# Nanobody replacements at the surface of a DUF4258 protein

The target is a bacterial protein containing a DUF4258 domain, and the binder is a 123-residue nanobody.

Target sequence: MISGKMKKQNEELIFTKHALARMEKRRLTKVMVEQALKNPERSEPDPVDSELEQIWGRIPALANRCLRVIVSKELPRRVITAHLDRLAEKRT

Starting nanobody: QLQLVETGGGLVKPGGSLRLSCVVSGFTSSNAIQAWVRQAPGKELEWVSSINPKEGSIYYEDSVKGRFTISTDNAKNTLYLQMSSLKPEDTAVYYCARGDLDSPDDDFDDFHWGQGTQVTVSS

In silico complex, binder last:
């Protein structure tokens, strides 16, 4: 197993037009979302939609701000939204 | 009204150096992330370097470590990027970005961006 194939084993992410529009407005990049999903600090089922989960990861480029990603459990994973989460930062 | 103006871009040969400046005018908070972000032709935005005001910690993207140095001069409200050992891959528009950490808004809508300065590295 080589490094590139390990990345593909972690599935290709699908970004909807809606998610991309929100990320563009917030200047969030696909790389940041990929980083949060690769090394999550915290992961929880979505409280409303059982097909989704919430994943939190720290983003070094953003002064270790905490990025909250809402994503589908089913492969290929679909990114629903992403935003910074100040409350999660306080929980450590 | 907060404004950010980048200067110092230009054409330089590989191995050369440039110093980018970002002057902030208008009302601003001292508790802000200050960053340089670049976009090469046909590529996505790339966060090159940033300074966390509280901890003083500095981030560098791996491809620029050891070649670029971010710094500030708070008396002049200026953010700098000293670039050395420049490569053709560093060719991009470089944007200054500033985000208030104490904002009640949890969104990046609080980030202010300059208009960018072109850096071209070519023989």
């Amino acid at each position: 197993m080589i490094s590139g194939k390990m990345k593909k084993q972690n599935e290709e992410l699908i970004f909807t037009k809606h998610a991309l529009a929100r990320m563009e407005k917030r200047r969030l990049t696909k790389v940041m979302v990929e980083q949060a999903l690769k090394n999550p600090e915290r992961s929880e089922p979505d409280p409303v939609d059982s097909e989704l989960e919430q994943i939190w990861g720290r983003i070094p480029a953003l002064a270790n701000r905490c990025l909250r990603v809402i994503v589908s459990k089913e492969l290929p994973r679909r990114v629903i939204t992403a935003h910074l989460d100040r409350l999660a930062e306080k929980r450590t | 009204q907060l404004q950010l103006v980048e200067t110092g871009g230009g054409l330089v040969k590989p191995g050369g150096s440039l110093r980018l400046s970002c002057v902030v005018s208008g009302f601003t908070s001292s508790n802000a992330i200050q960053a340089w972000v670049r976009q090469a032709p046909g590529k996505e935005l790339e966060w090159v370097s940033s300074i966390n005001p509280k901890e003083g910690s500095i981030y560098y993207e791996d491809s620029v470590k050891g070649r670029f140095t971010i710094s500030t001069d708070n008396a002049k409200n200026t953010l700098y990027l000293q670039m050395s050992s420049l490569k053709p891959e560093d060719t991009a528009v470089y944007y200054c970005a500033r985000g208030d950490l104490d904002s009640p808004d949890d969104d990046f809508d609080d980030f202010h961006w300059g208009q960018g300065t072109q850096v071209t590295v070519s023989s």

The site combines basic target residues, including Arg26, Arg27, Arg65 and Arg86, with nonpolar ones: Met32, Leu84 and the Pro60–Ala63 loop. The starting nanobody meets it with its framework and all three complementarity-determining regions (CDRs). Numbering is sequential along each chain. All structures and effects on binding described here are computed rather than measured.

## Trial 1: I33L and D107E

Relative to the starting design, I33L and D107E strengthen the predicted association. In CDR1, Leu33 rests against target Leu62, whereas isoleucine lay against Ala63. In CDR3, Glu107 turns a marginal contact with target Arg26 into a hydrogen bond from its own backbone. Either change may outweigh the loss of packing between binder Phe108 and target Leu84. This variant becomes the current lead.

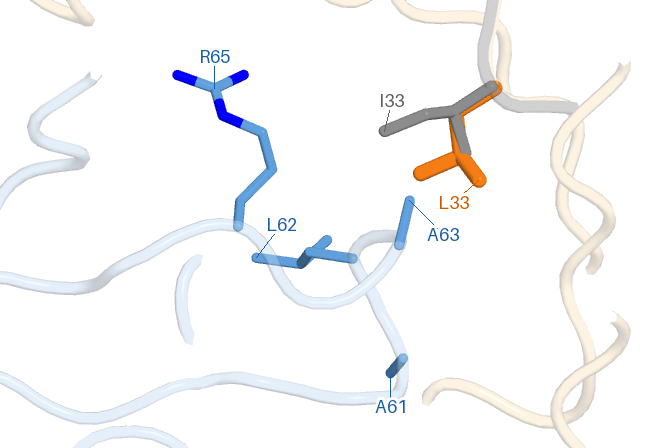
I33L beside target Ala61, Leu62, Ala63 and Arg65, with the old side chain gray, the new one orange and target residues blue. Throughout, dashed lines are the polar contacts of just the one model drawn; the text goes by what most predictions agree on, which may be fewer bonds.

## Trial 2: N52Y, D105Y and E107D

With N52Y, D105Y and E107D in place, predicted binding is much weaker than for the current lead. The replacements enlarge a CDR2 residue lying against target Ala63, remove a negative charge near target Arg86 and shorten the residue bonded to target Arg26. The variant cannot be placed reliably, so no new contacts explain the loss.

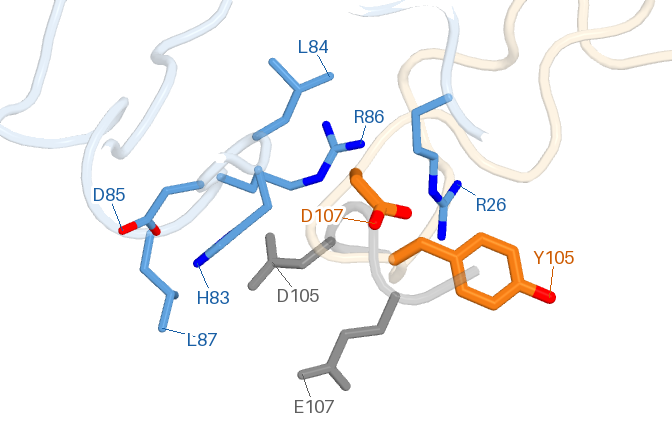
E107D and D105Y overlaid on the earlier pose, near target Arg26 and His83–Leu87.

## Trial 3: D105Y, E107D and F108L

The predicted affinity conferred by D105Y, E107D and F108L exceeds that of the current lead. Binder Phe108 only grazed target Arg26, but the smaller, branched Leu108 nestles among target Arg27, Leu28, Met32, Leu62 and Leu84. Binder Asp107 lies against Arg26, while Tyr105 brushes target Arg65 and Arg86. Leucine's fit in a largely hydrophobic patch is a plausible cause, although it is not tested alone. All three replacements carry forward.

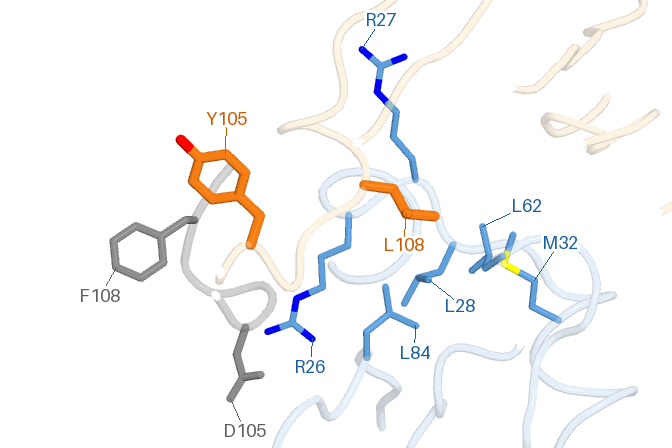
F108L and D105Y, with the old binder overlaid on the new pose, near target Arg27, Leu28, Met32, Leu62 and Leu84.

## Trial 4: S103D, L108D and D109Y

Taken together, S103D, L108D and D109Y appear to disfavor modelled binding strongly. In the current lead, the Ser103 backbone bonds to target Arg86, and Asp109 rests on target Arg27. The variant has no dependable binding geometry. Putting a carboxylate into the hydrophobic surroundings of binder Leu108 is probably costly, though the other replacements may contribute.

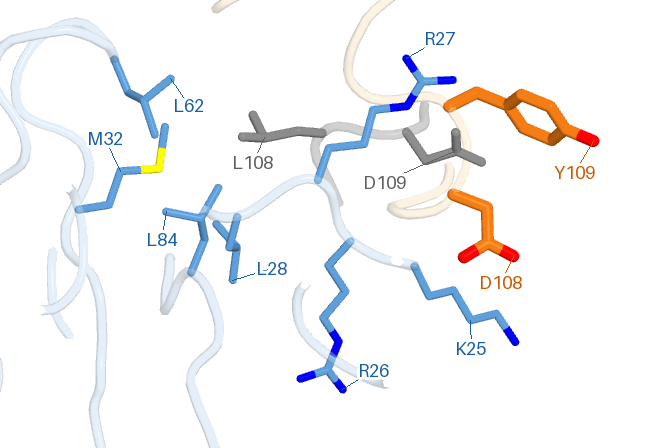
L108D and D109Y overlaid on the earlier pose, near target Lys25–Leu28, Met32, Leu62 and Leu84.

## Trial 5: P104A, Y105D and D109L

For the binder carrying P104A, Y105D and D109L, predicted association is on par with the current lead. Ala104, like the proline, only skims target Arg86. Asp105 gains a hydrogen bond from its backbone to target Arg65, while Leu109 trades packing against target Arg27 for a faint contact with Lys25. Gain and loss may cancel, and the replacements are not kept.

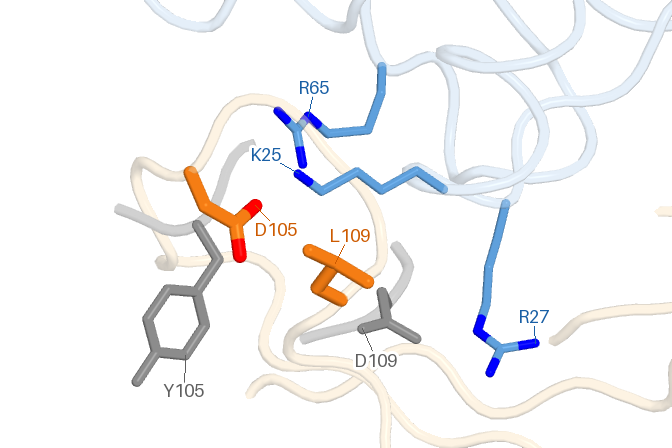
Y105D and D109L with target Lys25, Arg27 and Arg65.

## Trial 6: L33Q, L101W and L108I

Relative to the current lead, L33Q, L101W and L108I greatly weaken the predicted association. Each removes a packed leucine: binder Leu33 meets target Leu62, Leu101 meets target Ala63, and Leu108 occupies the hydrophobic patch. Added polarity, bulk or altered branching could each disturb that fit, but no reliable complex emerges to distinguish them.

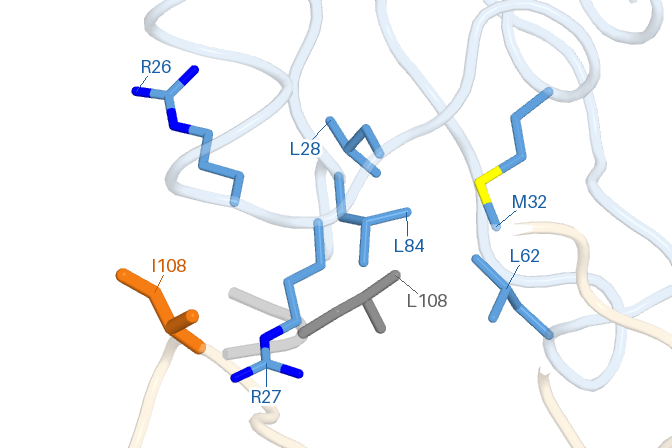
L108I overlaid on the earlier pose, among target Arg26–Leu28, Met32, Leu62 and Leu84.

## Trial 7: L33I, N52Y and G99L

With L33I, N52Y and G99L in place, predicted binding is stronger than for the current lead. The nanobody shifts: Ile33 meets target Ala63 and Arg65 instead of Leu62, Tyr52 keeps asparagine's contact with Ala63, and Leu99 just reaches target Leu84.

Elsewhere, binder Glu55 gains a salt bridge to Arg65, Trp47 a hydrogen bond to the target Arg27 backbone, and Phe111 packing against Leu62. Binder Glu44 loses its contacts with target Lys30, and Leu101 leaves Ala63. The benefit may lie in this overall rearrangement. N52Y also featured in trial 2, so that loss does not reflect a general intolerance of tyrosine here. This variant becomes the current lead.

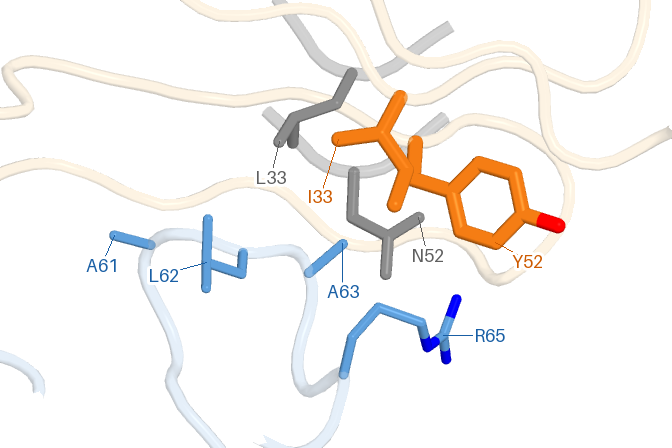
L33I and N52Y with target Ala61–Ala63 and Arg65.

## Trial 8: Y52P, S103Y and Y105L

As a set, Y52P, S103Y and Y105L appear to disfavor computed binding sharply. Pro52 retains little contact with target Ala63, and binder Glu55 loses its salt bridge, perhaps because proline constrains the CDR2 backbone. Position 103 remains marginal at target Arg86. Leu105 gains packing against target Arg86 and Leu87, which does not compensate.

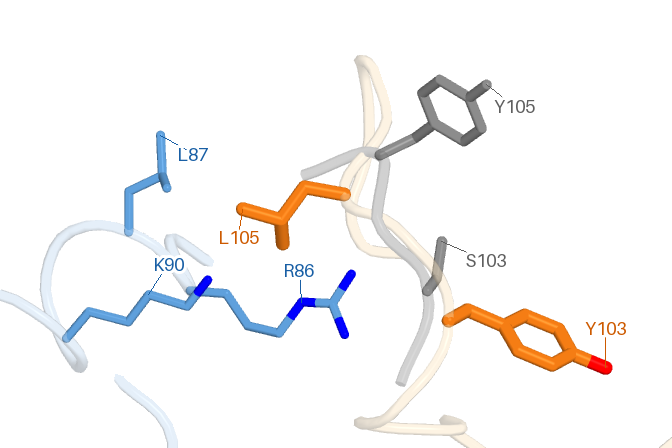
Y105L and S103Y with target Arg86, Leu87 and Lys90.

## Trial 9: S103F and F111M

For the binder carrying S103F and F111M, predicted association is strongly disfavored relative to the current lead. Phe103, like serine, only grazes target Arg86, although binder Tyr105 now rests against that arginine. Met111 loses phenylalanine's contact with target Leu62, suggesting that a flexible chain covers this leucine less well than an aromatic ring.

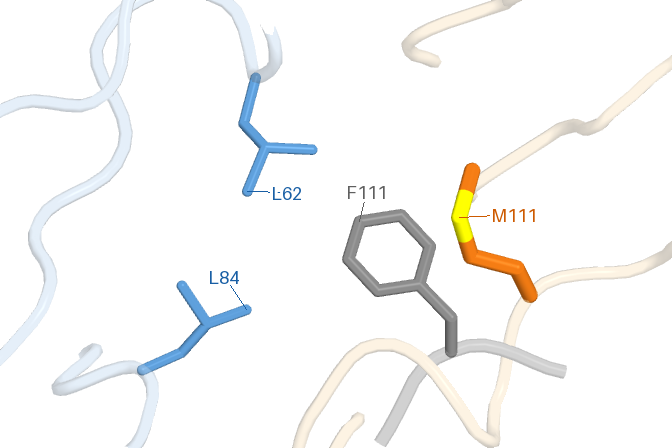
F111M with target Leu62 and Leu84.

## Trial 10: Q34N, Y52S and Y105D

Compared with the current lead, Q34N, Y52S and Y105D greatly weaken the modelled association. Binder positions 34 and 105 make no lasting target contact before or after. The small Ser52 scarcely reaches target Ala63, and although binder Ile33 gains contact with target Leu62, the Glu55 salt bridge disappears again. Together with trial 8, this suggests that Tyr52 helps position CDR2 for that bridge.

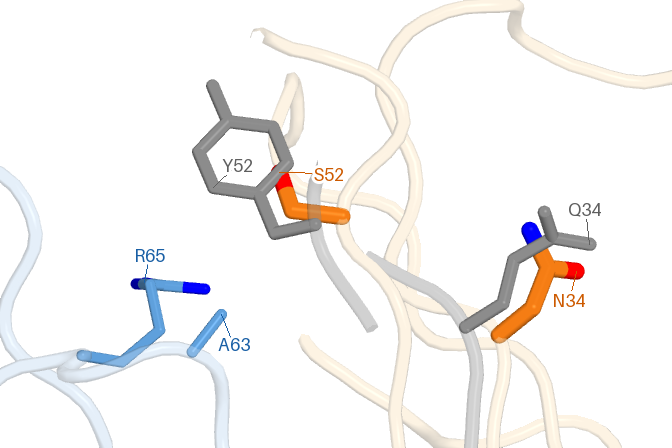
Y52S and Q34N with target Ala63 and Arg65.

## Trial 11: Y52L, Y59F and D106L

With Y52L, Y59F and D106L in place, expected binding is far weaker than for the current lead. The binder loses an aromatic ring beside target Ala63, a hydroxyl from the ring covering target Pro60 and Ala61, and a CDR3 charge with no steady target partner. Its placement is too uncertain to show which loss matters.

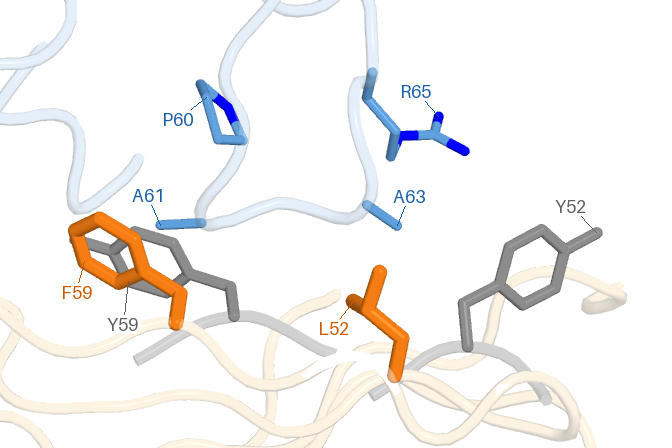
Y59F and Y52L with target Pro60, Ala61, Ala63 and Arg65.

## Trial 12: I33W, L101Y and D102M

The predicted affinity conferred by I33W, L101Y and D102M falls far below that of the current lead. Large aromatics replace Ile33, which lies against target Ala63 and Arg65, and Leu101, whose backbone bonds to target Arg86. Met102 removes a negative charge near that arginine. Crowding is plausible, but there is no trustworthy pose to confirm it.

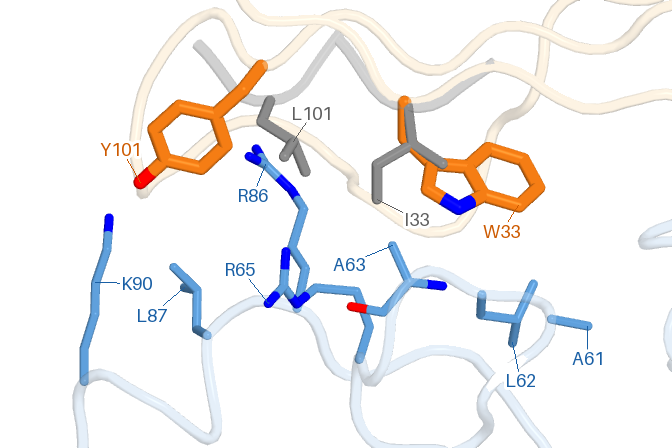
I33W and L101Y overlaid on the earlier pose, near target Ala61–Ala63, Arg65, Arg86 and Leu87.

## Trial 13: S57Y, L101W and F111M

In combination, S57Y, L101W and F111M appear to disfavor predicted binding heavily. Where serine brushed target Ala63, Tyr57 contacts target Pro60, Ala63 and Asn64 and bonds to the Pro60 backbone. Trp101 exchanges a backbone bond to target Arg86 for packing against target Arg65, Leu84, Arg86 and Glu89, plus a hydrogen bond to Glu89. Binder Trp47 also gains contact with target Ala61.

Met111, however, only skims target Arg26 and Leu62. As in trial 9, losing the Phe111 ring may be decisive, although neither trial isolates it. New contacts alone do not ensure a better prediction.

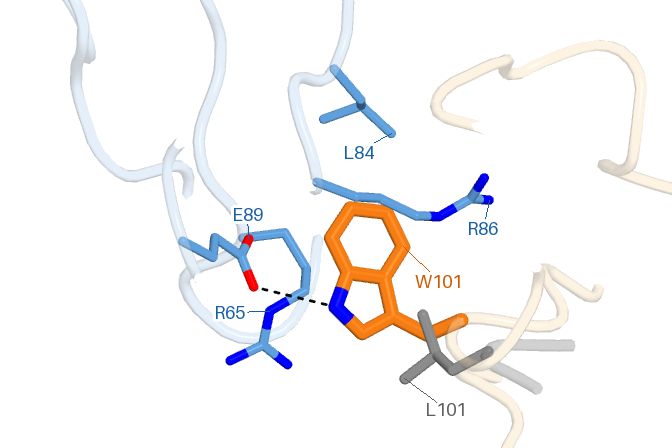
L101W with target Arg65, Leu84, Arg86 and Glu89.

## Trial 14: S57G and S103M

For the binder carrying S57G and S103M, computed association is much less favorable than for the current lead. Gly57 gives up a faint contact with target Ala63, while the Met103 backbone bonds to target Arg86 and binder Tyr105 settles against it. These contacts do not explain the decline, though glycine might loosen CDR2.

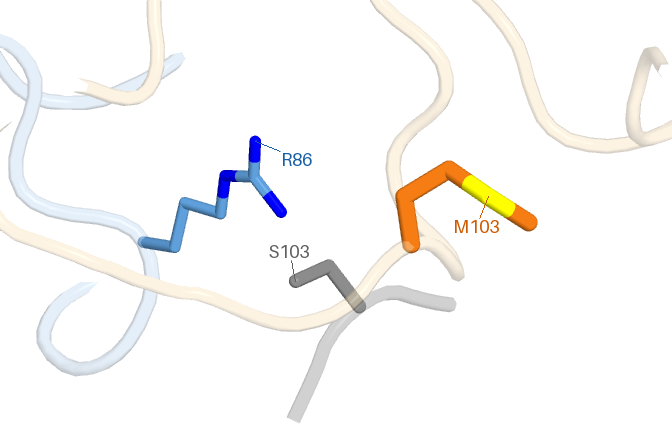
S103M with target Arg86.

## Trial 15: I33T, S57T and D102T

Relative to the current lead, I33T, S57T and D102T severely weaken the predicted association. Binder Ser57 and Asp102 make only glancing contacts, whereas Ile33 sits against target Ala63 and Arg65. A smaller, polar threonine may fill that space poorly, but the variant yields no reliable complex to check.

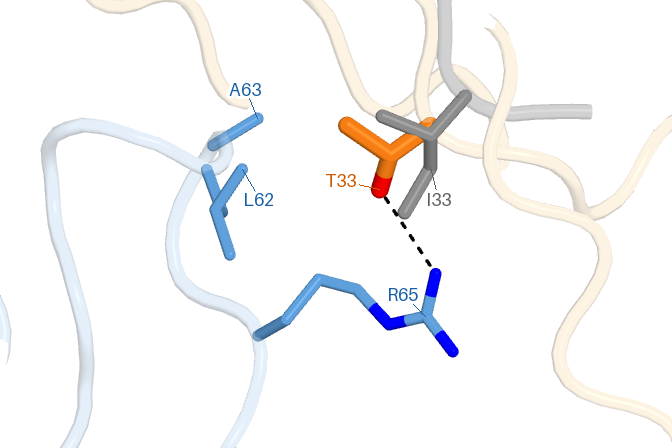
I33T overlaid on the earlier pose, near target Leu62, Ala63 and Arg65.

## Trial 16: Y59I, S103Y and Y105E

With Y59I, S103Y and Y105E in place, modelled binding is far weaker than for the current lead. Binder Ser103 and Tyr105 have little or no target contact, while Tyr59 covers target Pro60 and Ala61. Aromatic rings often stack well on proline, so isoleucine may be a poor substitute. Without a dependable pose, this remains an inference.

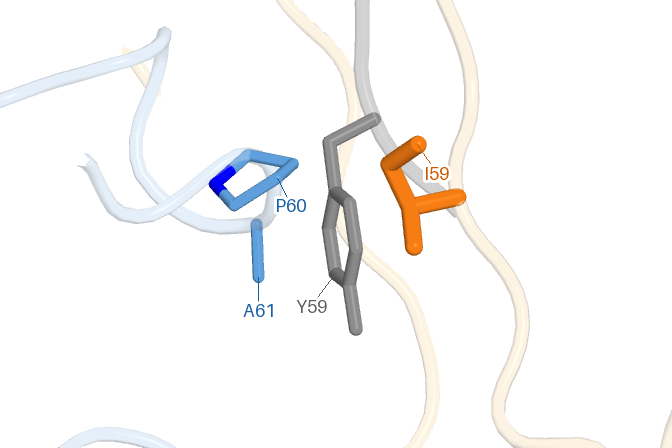
Y59I with target Pro60 and Ala61.

## The best design

The trial 7 variant is the best overall, with predicted binding far stronger than at the start and an interface modelled with moderate confidence. Its net replacements are N52Y, G99L, D105Y and F108L, as positions 33 and 107 have reverted.

Final nanobody: QLQLVETGGGLVKPGGSLRLSCVVSGFTSSNAIQAWVRQAPGKELEWVSSIYPKEGSIYYEDSVKGRFTISTDNAKNTLYLQMSSLKPEDTAVYYCARLDLDSPYDDLDDFHWGQGTQVTVSS

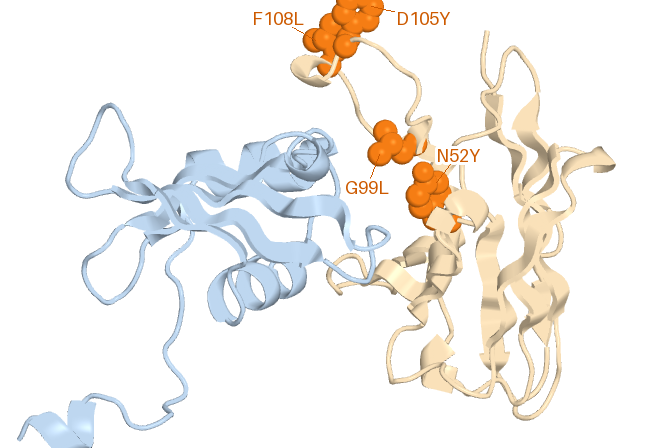
The final complex, with the target pale blue, the binder pale orange and side chains that differ from the start as orange spheres.

## What the target wants from a binder

The predictions favor nonpolar and aromatic coverage of the target's Pro60–Ala63 loop: a medium-sized aliphatic residue at binder position 33, tyrosines at 52 and 59, and phenylalanine at 111. Binder Ser50 adds a hydrogen bond to the loop's backbone, and acidic Glu55 pairs with target Arg65. The hydrophobic framework residues Leu45, Trp47 and Trp113, never varied here, engage target Arg27, with Trp47 also covering Met32 and Leu62.

In CDR3, the Leu101 backbone and Asp109 meet target Arg86, and Asp110 meets target Arg26. Leucine at 108 accompanies an early gain, although it is not a main contact after the pose shifts.

The predictions disfavor variants with polar or very bulky residues at 33, replacements of Tyr52 or Tyr59, aspartate or isoleucine at 108, large aromatics at 101, or methionine at 111. Extra packing on target Arg86 does not rescue the variants that gain it. Because every trial combines replacements, these preferences for individual positions remain inferences.